Q: What is the target, and where does the binder sit?

A: The target is FliS, a flagellar secretion chaperone from Borreliaceae. The site is mostly helical, with hydrophobic patches among polar and charged side chains. All structures and changes in binding described here are computed, not measured.

Q: The target sequence is: MIAKENIYKQTQINTSNPLSILIMLYDKAIQDLKVAKELIQDGNWQNGIKANEKIFHAQEIITELMSTLNFEQGGNISTNLLSIYSFLNKELENVLLKKEIHKIDNVIKQLQILNLAWKKLGKKENNITHNKLGINIVS

The starting design, a 74-residue minibinder with three helices, is: DLAALFKEYRDLMDEKVELEAEGTEEAKEELKKVKKKMKRLEKKMEKKLEESLGDKYEDAEEFFADYFEYFENQ

Predicted starting complex, target first:
Amino acid sequence: MIAKENIYKQTQINTSNPLSILIMLYDKAIQDLKVAKELIQDGNWQNGIKANEKIFHAQEIITELMSTLNFEQGGNISTNLLSIYSFLNKELENVLLKKEIHKIDNVIKQLQILNLAWKKLGKKENNITHNKLGINIVS
Amino acid sequence: DLAALFKEYRDLMDEKVELEAEGTEEAKEELKKVKKKMKRLEKKMEKKLEESLGDKYEDAEEFFADYFEYFENQ
Repeated sequence: MIAKENIYKQTQINTSNPLSILIMLYDKAIQDLKVAKELIQDGNWQNGIKANEKIFHAQEIITELMSTLNFEQGGNISTNLLSIYSFLNKELENVLLKKEIHKIDNVIKQLQILNLAWKKLGKKENNITHNKLGINIVS
Repeated sequence: DLAALFKEYRDLMDEKVELEAEGTEEAKEELKKVKKKMKRLEKKMEKKLEESLGDKYEDAEEFFADYFEYFENQ
């Protein structure tokens, strides 16, 4: 009972950090683009409109990711992420304007690569916090 | 450079699409090479990202602090 509450409390603190929010935003953008891809494959004109709405929403998420980068603390990684995000939004713009459908797959894959790295970081941080150096975590 | 790897990947994707549209037997053989190169590059991108993030473990909360503002405003 007490051990479960302590684990939950530590998990709650860690999952309320920006990393958990970042992962959720990535998942939402990827989901939107997967839905857009399915709608485009149906070939229905009305589904094409819905697909564009999903692509636009994914672009909004990526734009917000760009706006929240911390260049003072992040340095080179923040500069690289800005360049990657800017490119991804440009790719999605080409889908909207030029119907270059394969660019959706490229954006999804790049977001998945980044999101996997974020998820690994969150999992590793939790393990290190509990076990590194054998210290007891004070609640 | 992480951004350079991602740029190289997008250039390969453009080449893949061009070869798929061409459809000749020569294009199909080159397509196999491009797809293999893309798969290797994906692993490089994953590895480079993990290396870049390893230096930020202790700073993660400050590195991502501005994402709380985005979440709260939505």

In the binder, Phe6 rests on target Ile84, Gln110, Ile113 and Leu114, and Tyr70 on target Leu25 and Glu64. Do Phe6→Tyr and Tyr70→Phe together help, hurt or make no difference?

A: They are predicted to hurt, and the variant cannot be placed reliably. A hydroxyl at position 6 may suit that largely hydrophobic patch poorly, though the two effects cannot be separated.

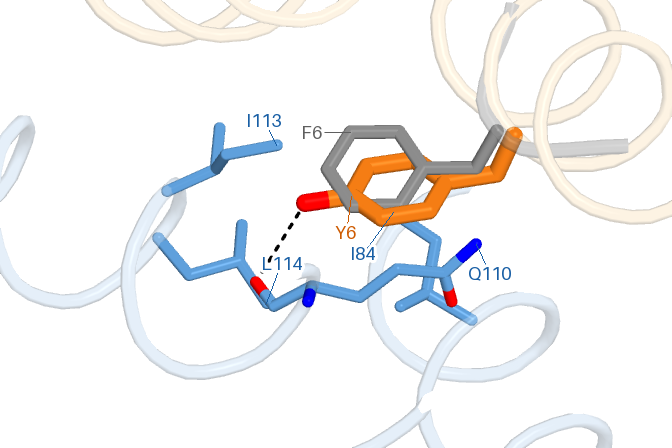
Phe6→Tyr is shown with the old side chain gray, the new one orange, and target Ile84, Gln110, Ile113 and Leu114 blue. In every panel, a dashed line is a polar contact in that particular model; the discussion ignores those that don't recur across predictions.

Q: Predict the consequence of Phe6→Leu with Tyr57→Phe. Phe6 occupies that same patch, while Tyr57, in a binder loop, touches target Leu121, Lys124 and Ile128.

A: Weaker engagement is predicted, with no dependable arrangement of the complex. Leucine may fill the patch less fully than a ring, or the lost hydroxyl may matter.

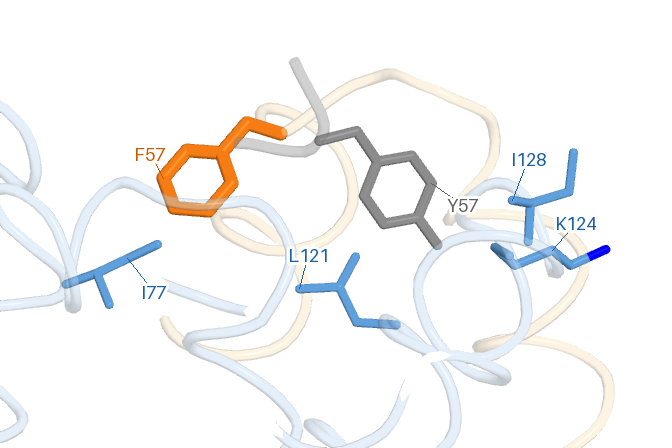
Tyr57→Phe is shown beside target Ile77, Leu121, Lys124 and Ile128.

Q: Is Ala3→Ile, Arg10→Leu, Leu49→Phe and Tyr70→Phe an improvement? Ala3 makes a backbone hydrogen bond to target Asn80, Arg10 grazes target Asn106 and Gln110, and Leu49 lies against target Leu114 and Ala117.

A: No, it is a predicted step backward, and its contacts are uncertain. A ring at position 49 might crowd the target helix, but any of the four could be responsible.

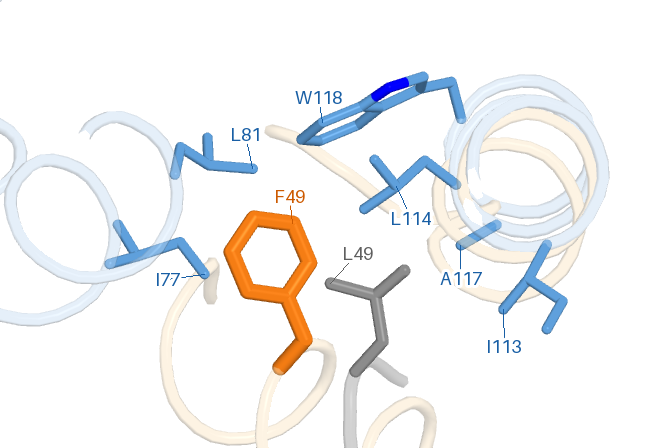
Leu49→Phe is overlaid on the parent's pose near target Ile113, Leu114, Ala117 and Trp118.

Q: Rate Leu2→Phe with Tyr67→Ile. Leu2 touches target Asn80 and Ile84, and Tyr67 covers target Pro18 and Leu22.

A: The pair hurts modelled binding and leaves no clear placement. Branched isoleucine may be a poor replacement for a broad ring on this surface.

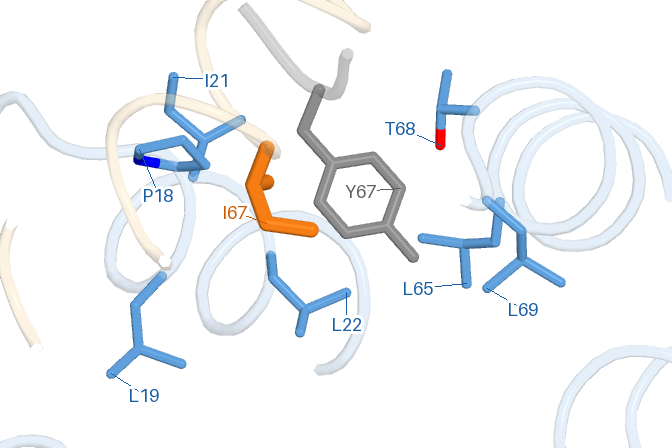
Tyr67→Ile is overlaid on the parent's pose near target Pro18, Leu19, Ile21 and Leu22.

Q: What do Arg10→Leu and Tyr70→Phe alone do to engagement, given Arg10's slight contact with the target?

A: They are expected to weaken it. No trustworthy contacts emerge to explain why.

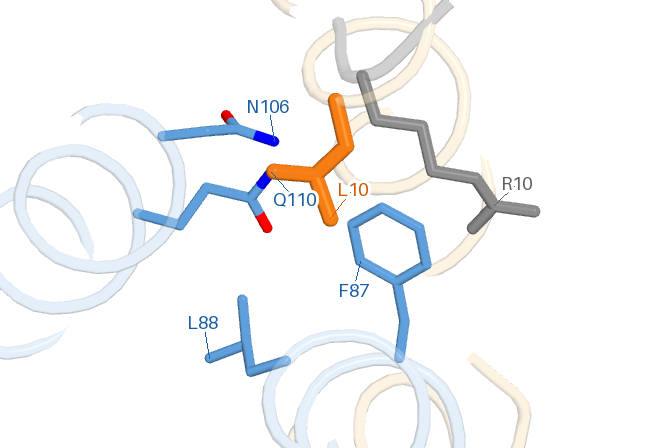
Arg10→Leu is overlaid on the parent's pose near target Phe87, Leu88, Asn106 and Gln110.

Q: Binder Glu42 and Glu50 form salt bridges with target Lys109 and Lys120, respectively. Does Glu42→Met with Glu50→His improve on the parent sequence?

A: No, the prediction is worse, and the binding mode is unresolved. Both substitutions remove a negative charge facing a lysine, which plausibly accounts for the loss.

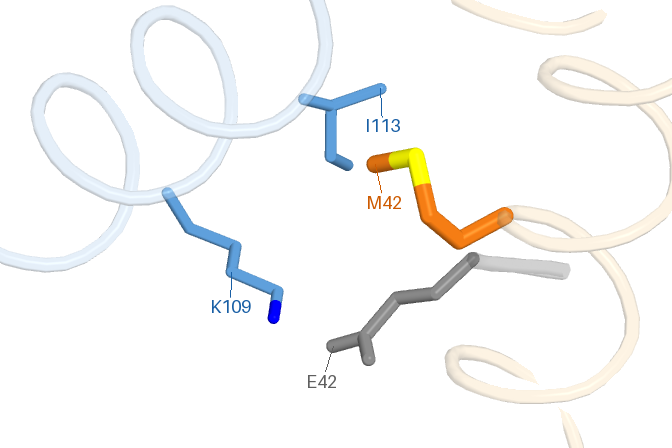
Glu42→Met is overlaid on the parent's pose beside target Lys109 and Ile113.

Q: Rate Glu42→Leu with Tyr70→Phe, which changes the partner of target Lys109 and the ring on target Leu25.

A: It hurts in the prediction, again without a reliable structure. Leucine cannot form the salt bridge, a likely cost. The starting design remains the parent sequence.

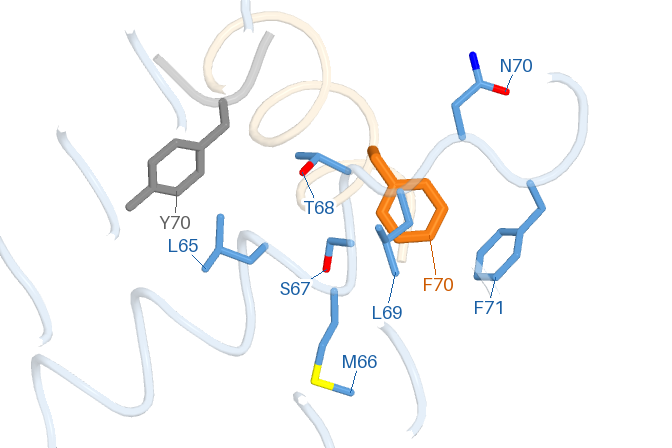
Tyr70→Phe is overlaid on the parent's pose near target Ser67, Thr68 and Leu69.

Q: Predict the consequence of Tyr70→Phe with Asn73→Ile. Binder Asn73 has no consistent contact with the target.

A: Stronger engagement is predicted, and this becomes the parent sequence. The binder shifts, Phe70 keeps the contacts with target Leu25 and Glu64, and binder Tyr9 gains target Ile113. Ile73 finds no steady partner, so any contribution from it may be indirect. Since Tyr70→Phe also appears in losing variants, it is no guarantee of a gain.

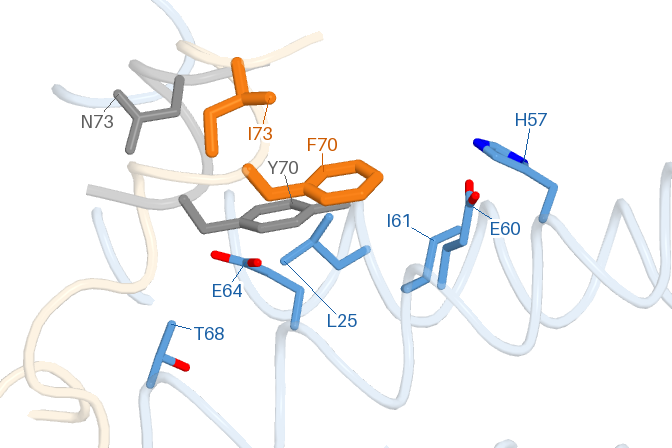
Tyr70→Phe and Asn73→Ile are shown with target Leu25, Ile61, Glu64 and Thr68.

Q: Is Asp1→Thr, Arg10→Phe, Phe64→Arg and Ala65→Tyr an improvement? Arg10 now rests on target Phe87 and Phe64 on target Leu22, while Asp1 and Ala65 brush target Asn80 and Asn70, respectively.

A: No, it is a large predicted step backward, with no credible placement. Arginine at position 64 may put a charge against a hydrophobic surface, and the added rings may be too bulky.

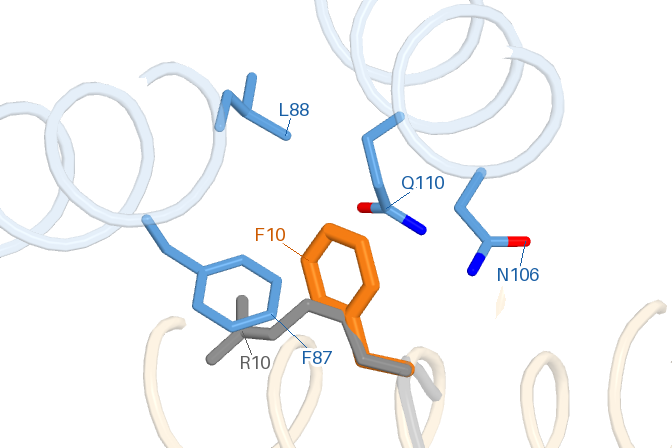
Arg10→Phe is shown near target Phe87, Leu88, Asn106 and Gln110.

Q: Rate Arg10→Ala with Phe64→Leu, at those same contacts with target Phe87 and Leu22.

A: The pair helps predicted binding greatly, and both are carried forward. The binder repositions, with Ala10 against target Phe87 and Leu64 against target Leu19. Binder Leu2 and Phe6 gain backbone hydrogen bonds to target Asn80 and Gln110, and Glu42 settles against target Lys109. Binder Tyr9, Leu53 and Phe70 lose target Ile113, Leu121 and Leu25, respectively. The smaller side chains may let helix 1 seat more closely, but neither can be credited alone.

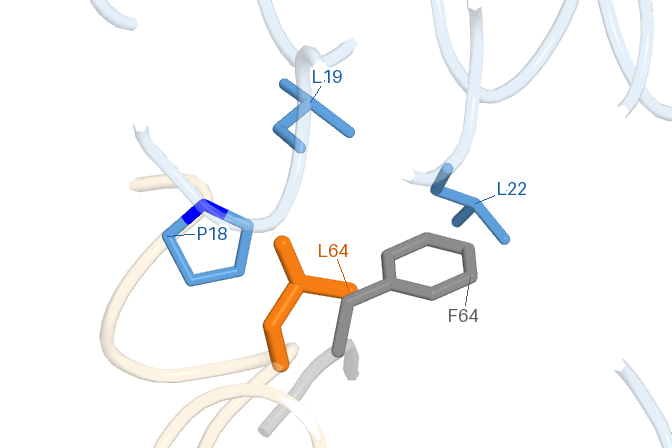
Phe64→Leu is shown near target Pro18, Leu19 and Leu22, with the previous binder overlaid on the new pose.

Q: What follows for engagement from Asp1→Leu with Tyr67→Met? Asp1 now has a backbone hydrogen bond to target Asn80, and Tyr67 skims target Thr68, Leu69 and Asn70.

A: Modelled engagement weakens. Leu1 loses the hydrogen bond, although Met67 bonds backbone to backbone with target Asn70 and meets target Gly74, Ile77 and Ser78. Elsewhere some contacts form, while binder Leu49 loses target Ile113. The losses may outweigh the additions, but the contacts give no clear explanation.

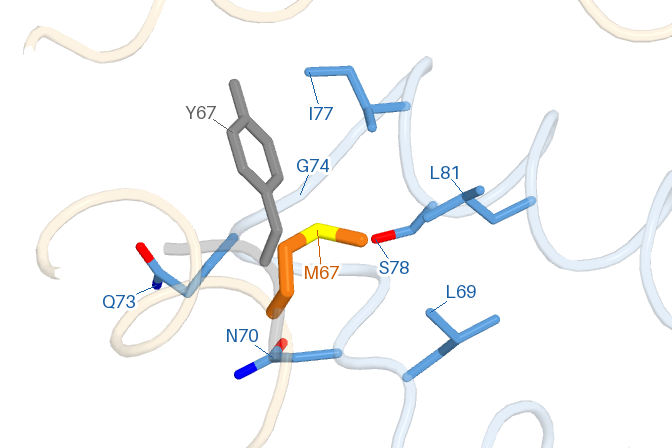
Tyr67→Met is shown with target Asn70, Gly74, Ile77 and Ser78.

Q: Does Asp1→Arg, Ala3→Val, Val17→Thr and Gly54→Gln improve on the parent sequence? Asp1 and Ala3 make backbone hydrogen bonds to target Asn80, Gly54 makes one to target Lys124, and Val17 touches target His102.

A: No, it is predicted to be worse. In a shifted pose, Val3 meets target Ser83 and Ile84 and Thr17 keeps target His102, but those hydrogen bonds disappear, as does the one from binder Leu2. Looser anchoring at target Asn80 may contribute.

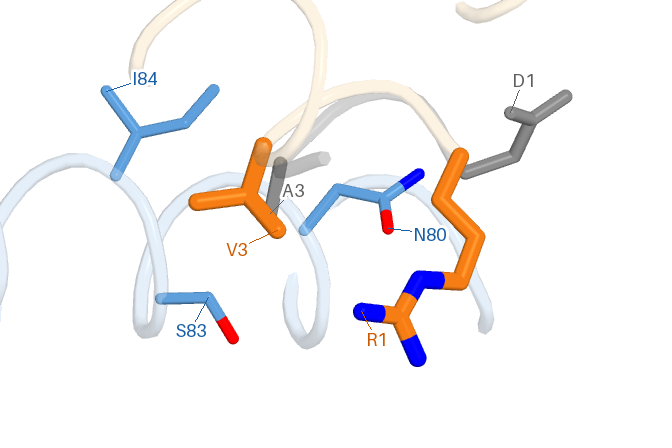
Ala3→Val and Asp1→Arg are shown with target Asn80, Ser83 and Ile84.

Q: Rate Glu42→Ala, Tyr67→Phe, Glu69→Lys and Phe70→Tyr. Glu42 pairs with target Lys109, Tyr67 skims the target near Leu69, Glu69 has no steady partner, and Phe70 lies on target Thr68.

A: They hurt predicted binding badly. Ala42, Phe67 and Tyr70 make only glancing contacts, and Lys69 makes no lasting one. Binder Lys7 and Leu49 also lose target Phe87 and Ile113. The missing salt bridge and thinner packing are likely contributors.

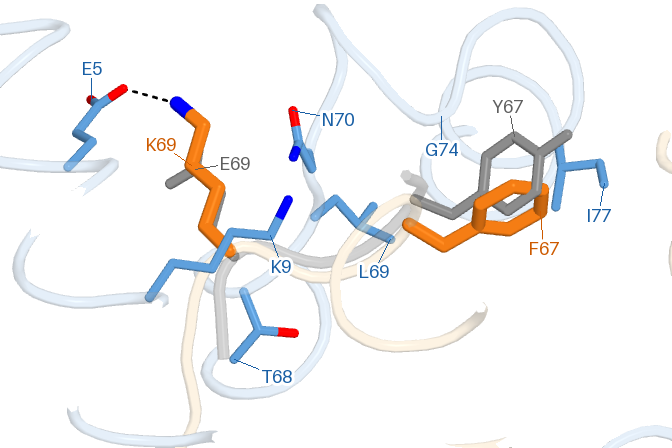
Tyr67→Phe and Glu69→Lys are shown with target Thr68, Leu69 and Asn70.

Q: Predict the consequence of Gly54→Glu with Glu69→Asp. Of the two old residues, only Gly54 holds the target, through its bond to Lys124.

A: Essentially no change is predicted, so the parent sequence stays. Glu54 forms a salt bridge with target Lys124 in place of the backbone bond, and Asp69 hydrogen-bonds to target Asn70. These polar contacts may only repay the cost of shedding water.

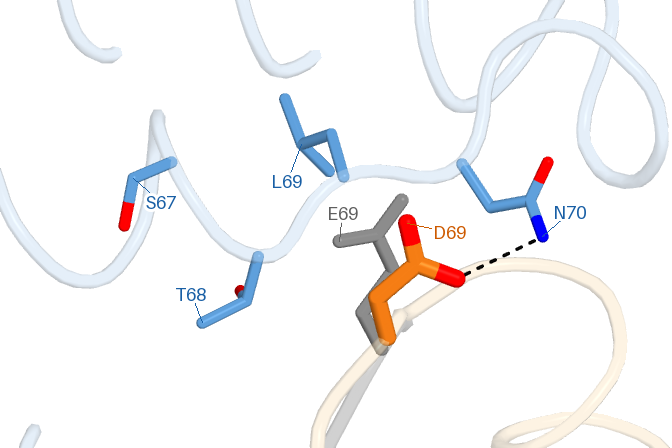
Glu69→Asp is shown near target Ser67, Thr68, Leu69 and Asn70.

Q: Is Glu42→Gly, Leu53→Ala, Leu64→Val and Tyr67→Gly an improvement? Leu53 sits on target Ala117 and Trp118 and Leu64 on target Leu19, with Glu42 and Tyr67 placed as before.

A: No, predicted binding is far worse, and no settled complex emerges. The variant removes a charge partner and hydrophobic bulk, and the glycines may also destabilize the binder's helices.

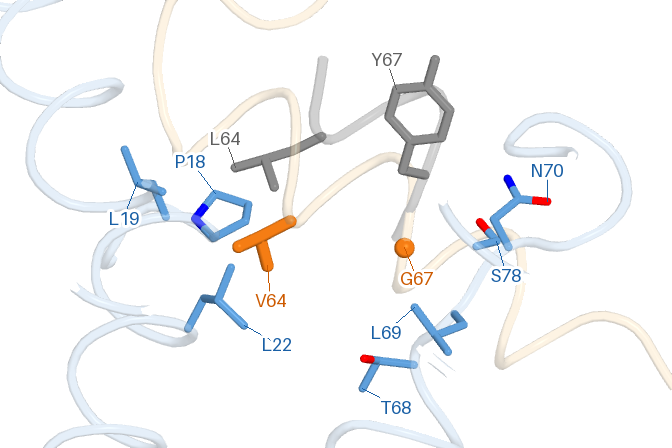
Leu64→Val and Tyr67→Gly are overlaid on the parent's pose near target Leu19, Thr68, Leu69 and Asn70.

Q: Rate Ala3→Pro, Lys7→Arg, Leu64→Tyr and Phe68→Tyr. Ala3 contacts target Asn80, Lys7 target Phe87, Leu64 target Leu19, and Phe68 target Leu22 and Thr68.

A: They are predicted to help, and all are kept. The pose shifts, with Pro3 against target Asn80, Ser83 and Ile84, Arg7 on target Phe87, and Tyr68 on target Pro18. Tyr64 spans target Asn17, Pro18 and Leu19 and hydrogen-bonds to Asn17. Binder Ala60 and Phe63 gain target Glu125 and Trp118, though Leu2 loses its backbone bond. Proline is often tolerated at a helix's start, and tyrosine may suit this partly polar patch, but no single effect is isolated.

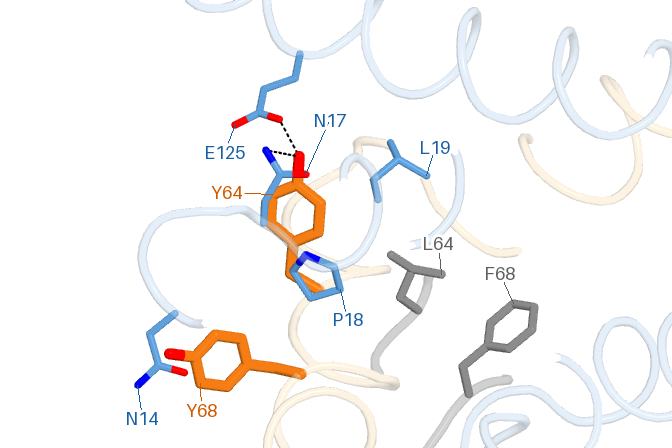
Phe68→Tyr and Leu64→Tyr are shown near target Asn17, Pro18 and Leu19, with the previous binder overlaid on the new pose.

Q: Which design is best overall?

A: That last variant, which carries Ala3→Pro, Lys7→Arg, Arg10→Ala, Phe64→Tyr, Phe68→Tyr, Tyr70→Phe and Asn73→Ile. It is predicted to bind far better than the start, with a confidently modelled interface.

Its sequence is: DLPALFREYADLMDEKVELEAEGTEEAKEELKKVKKKMKRLEKKMEKKLEESLGDKYEDAEEFYADYYEFFEIQ

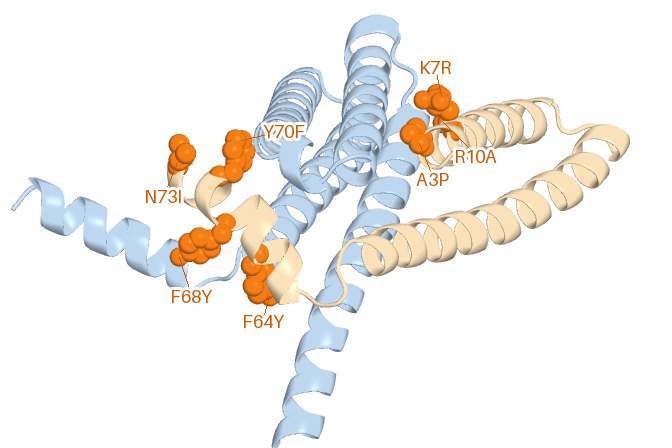
The final complex is shown with the target pale blue, the binder pale orange, and side chains that differ from the start as orange spheres.

Q: What does this target want from a binder?

A: The predictions favor a hydrophobic center, with binder Phe6, Met45, Leu49 and Leu53 covering target Ile84, Ile113, Leu114, Ala117 and Trp118. Around it, acidic binder Asp14, Glu42 and Glu50 pair with target Lys103, Lys109 and Lys120. They also favor a small residue at binder position 10 against target Phe87, proline at position 3 beside target Asn80, and an aromatic face on helix 3, including Phe63, Tyr64 and Tyr68 around target Pro18.

Because the substitutions come in groups, the cautions are inferences. Every variant that replaces binder Phe6, Glu42 or Tyr67 is predicted to fare worse. The predictions also argue against leucine or phenylalanine at position 10, arginine at position 64, and new glycines in the contacting helices.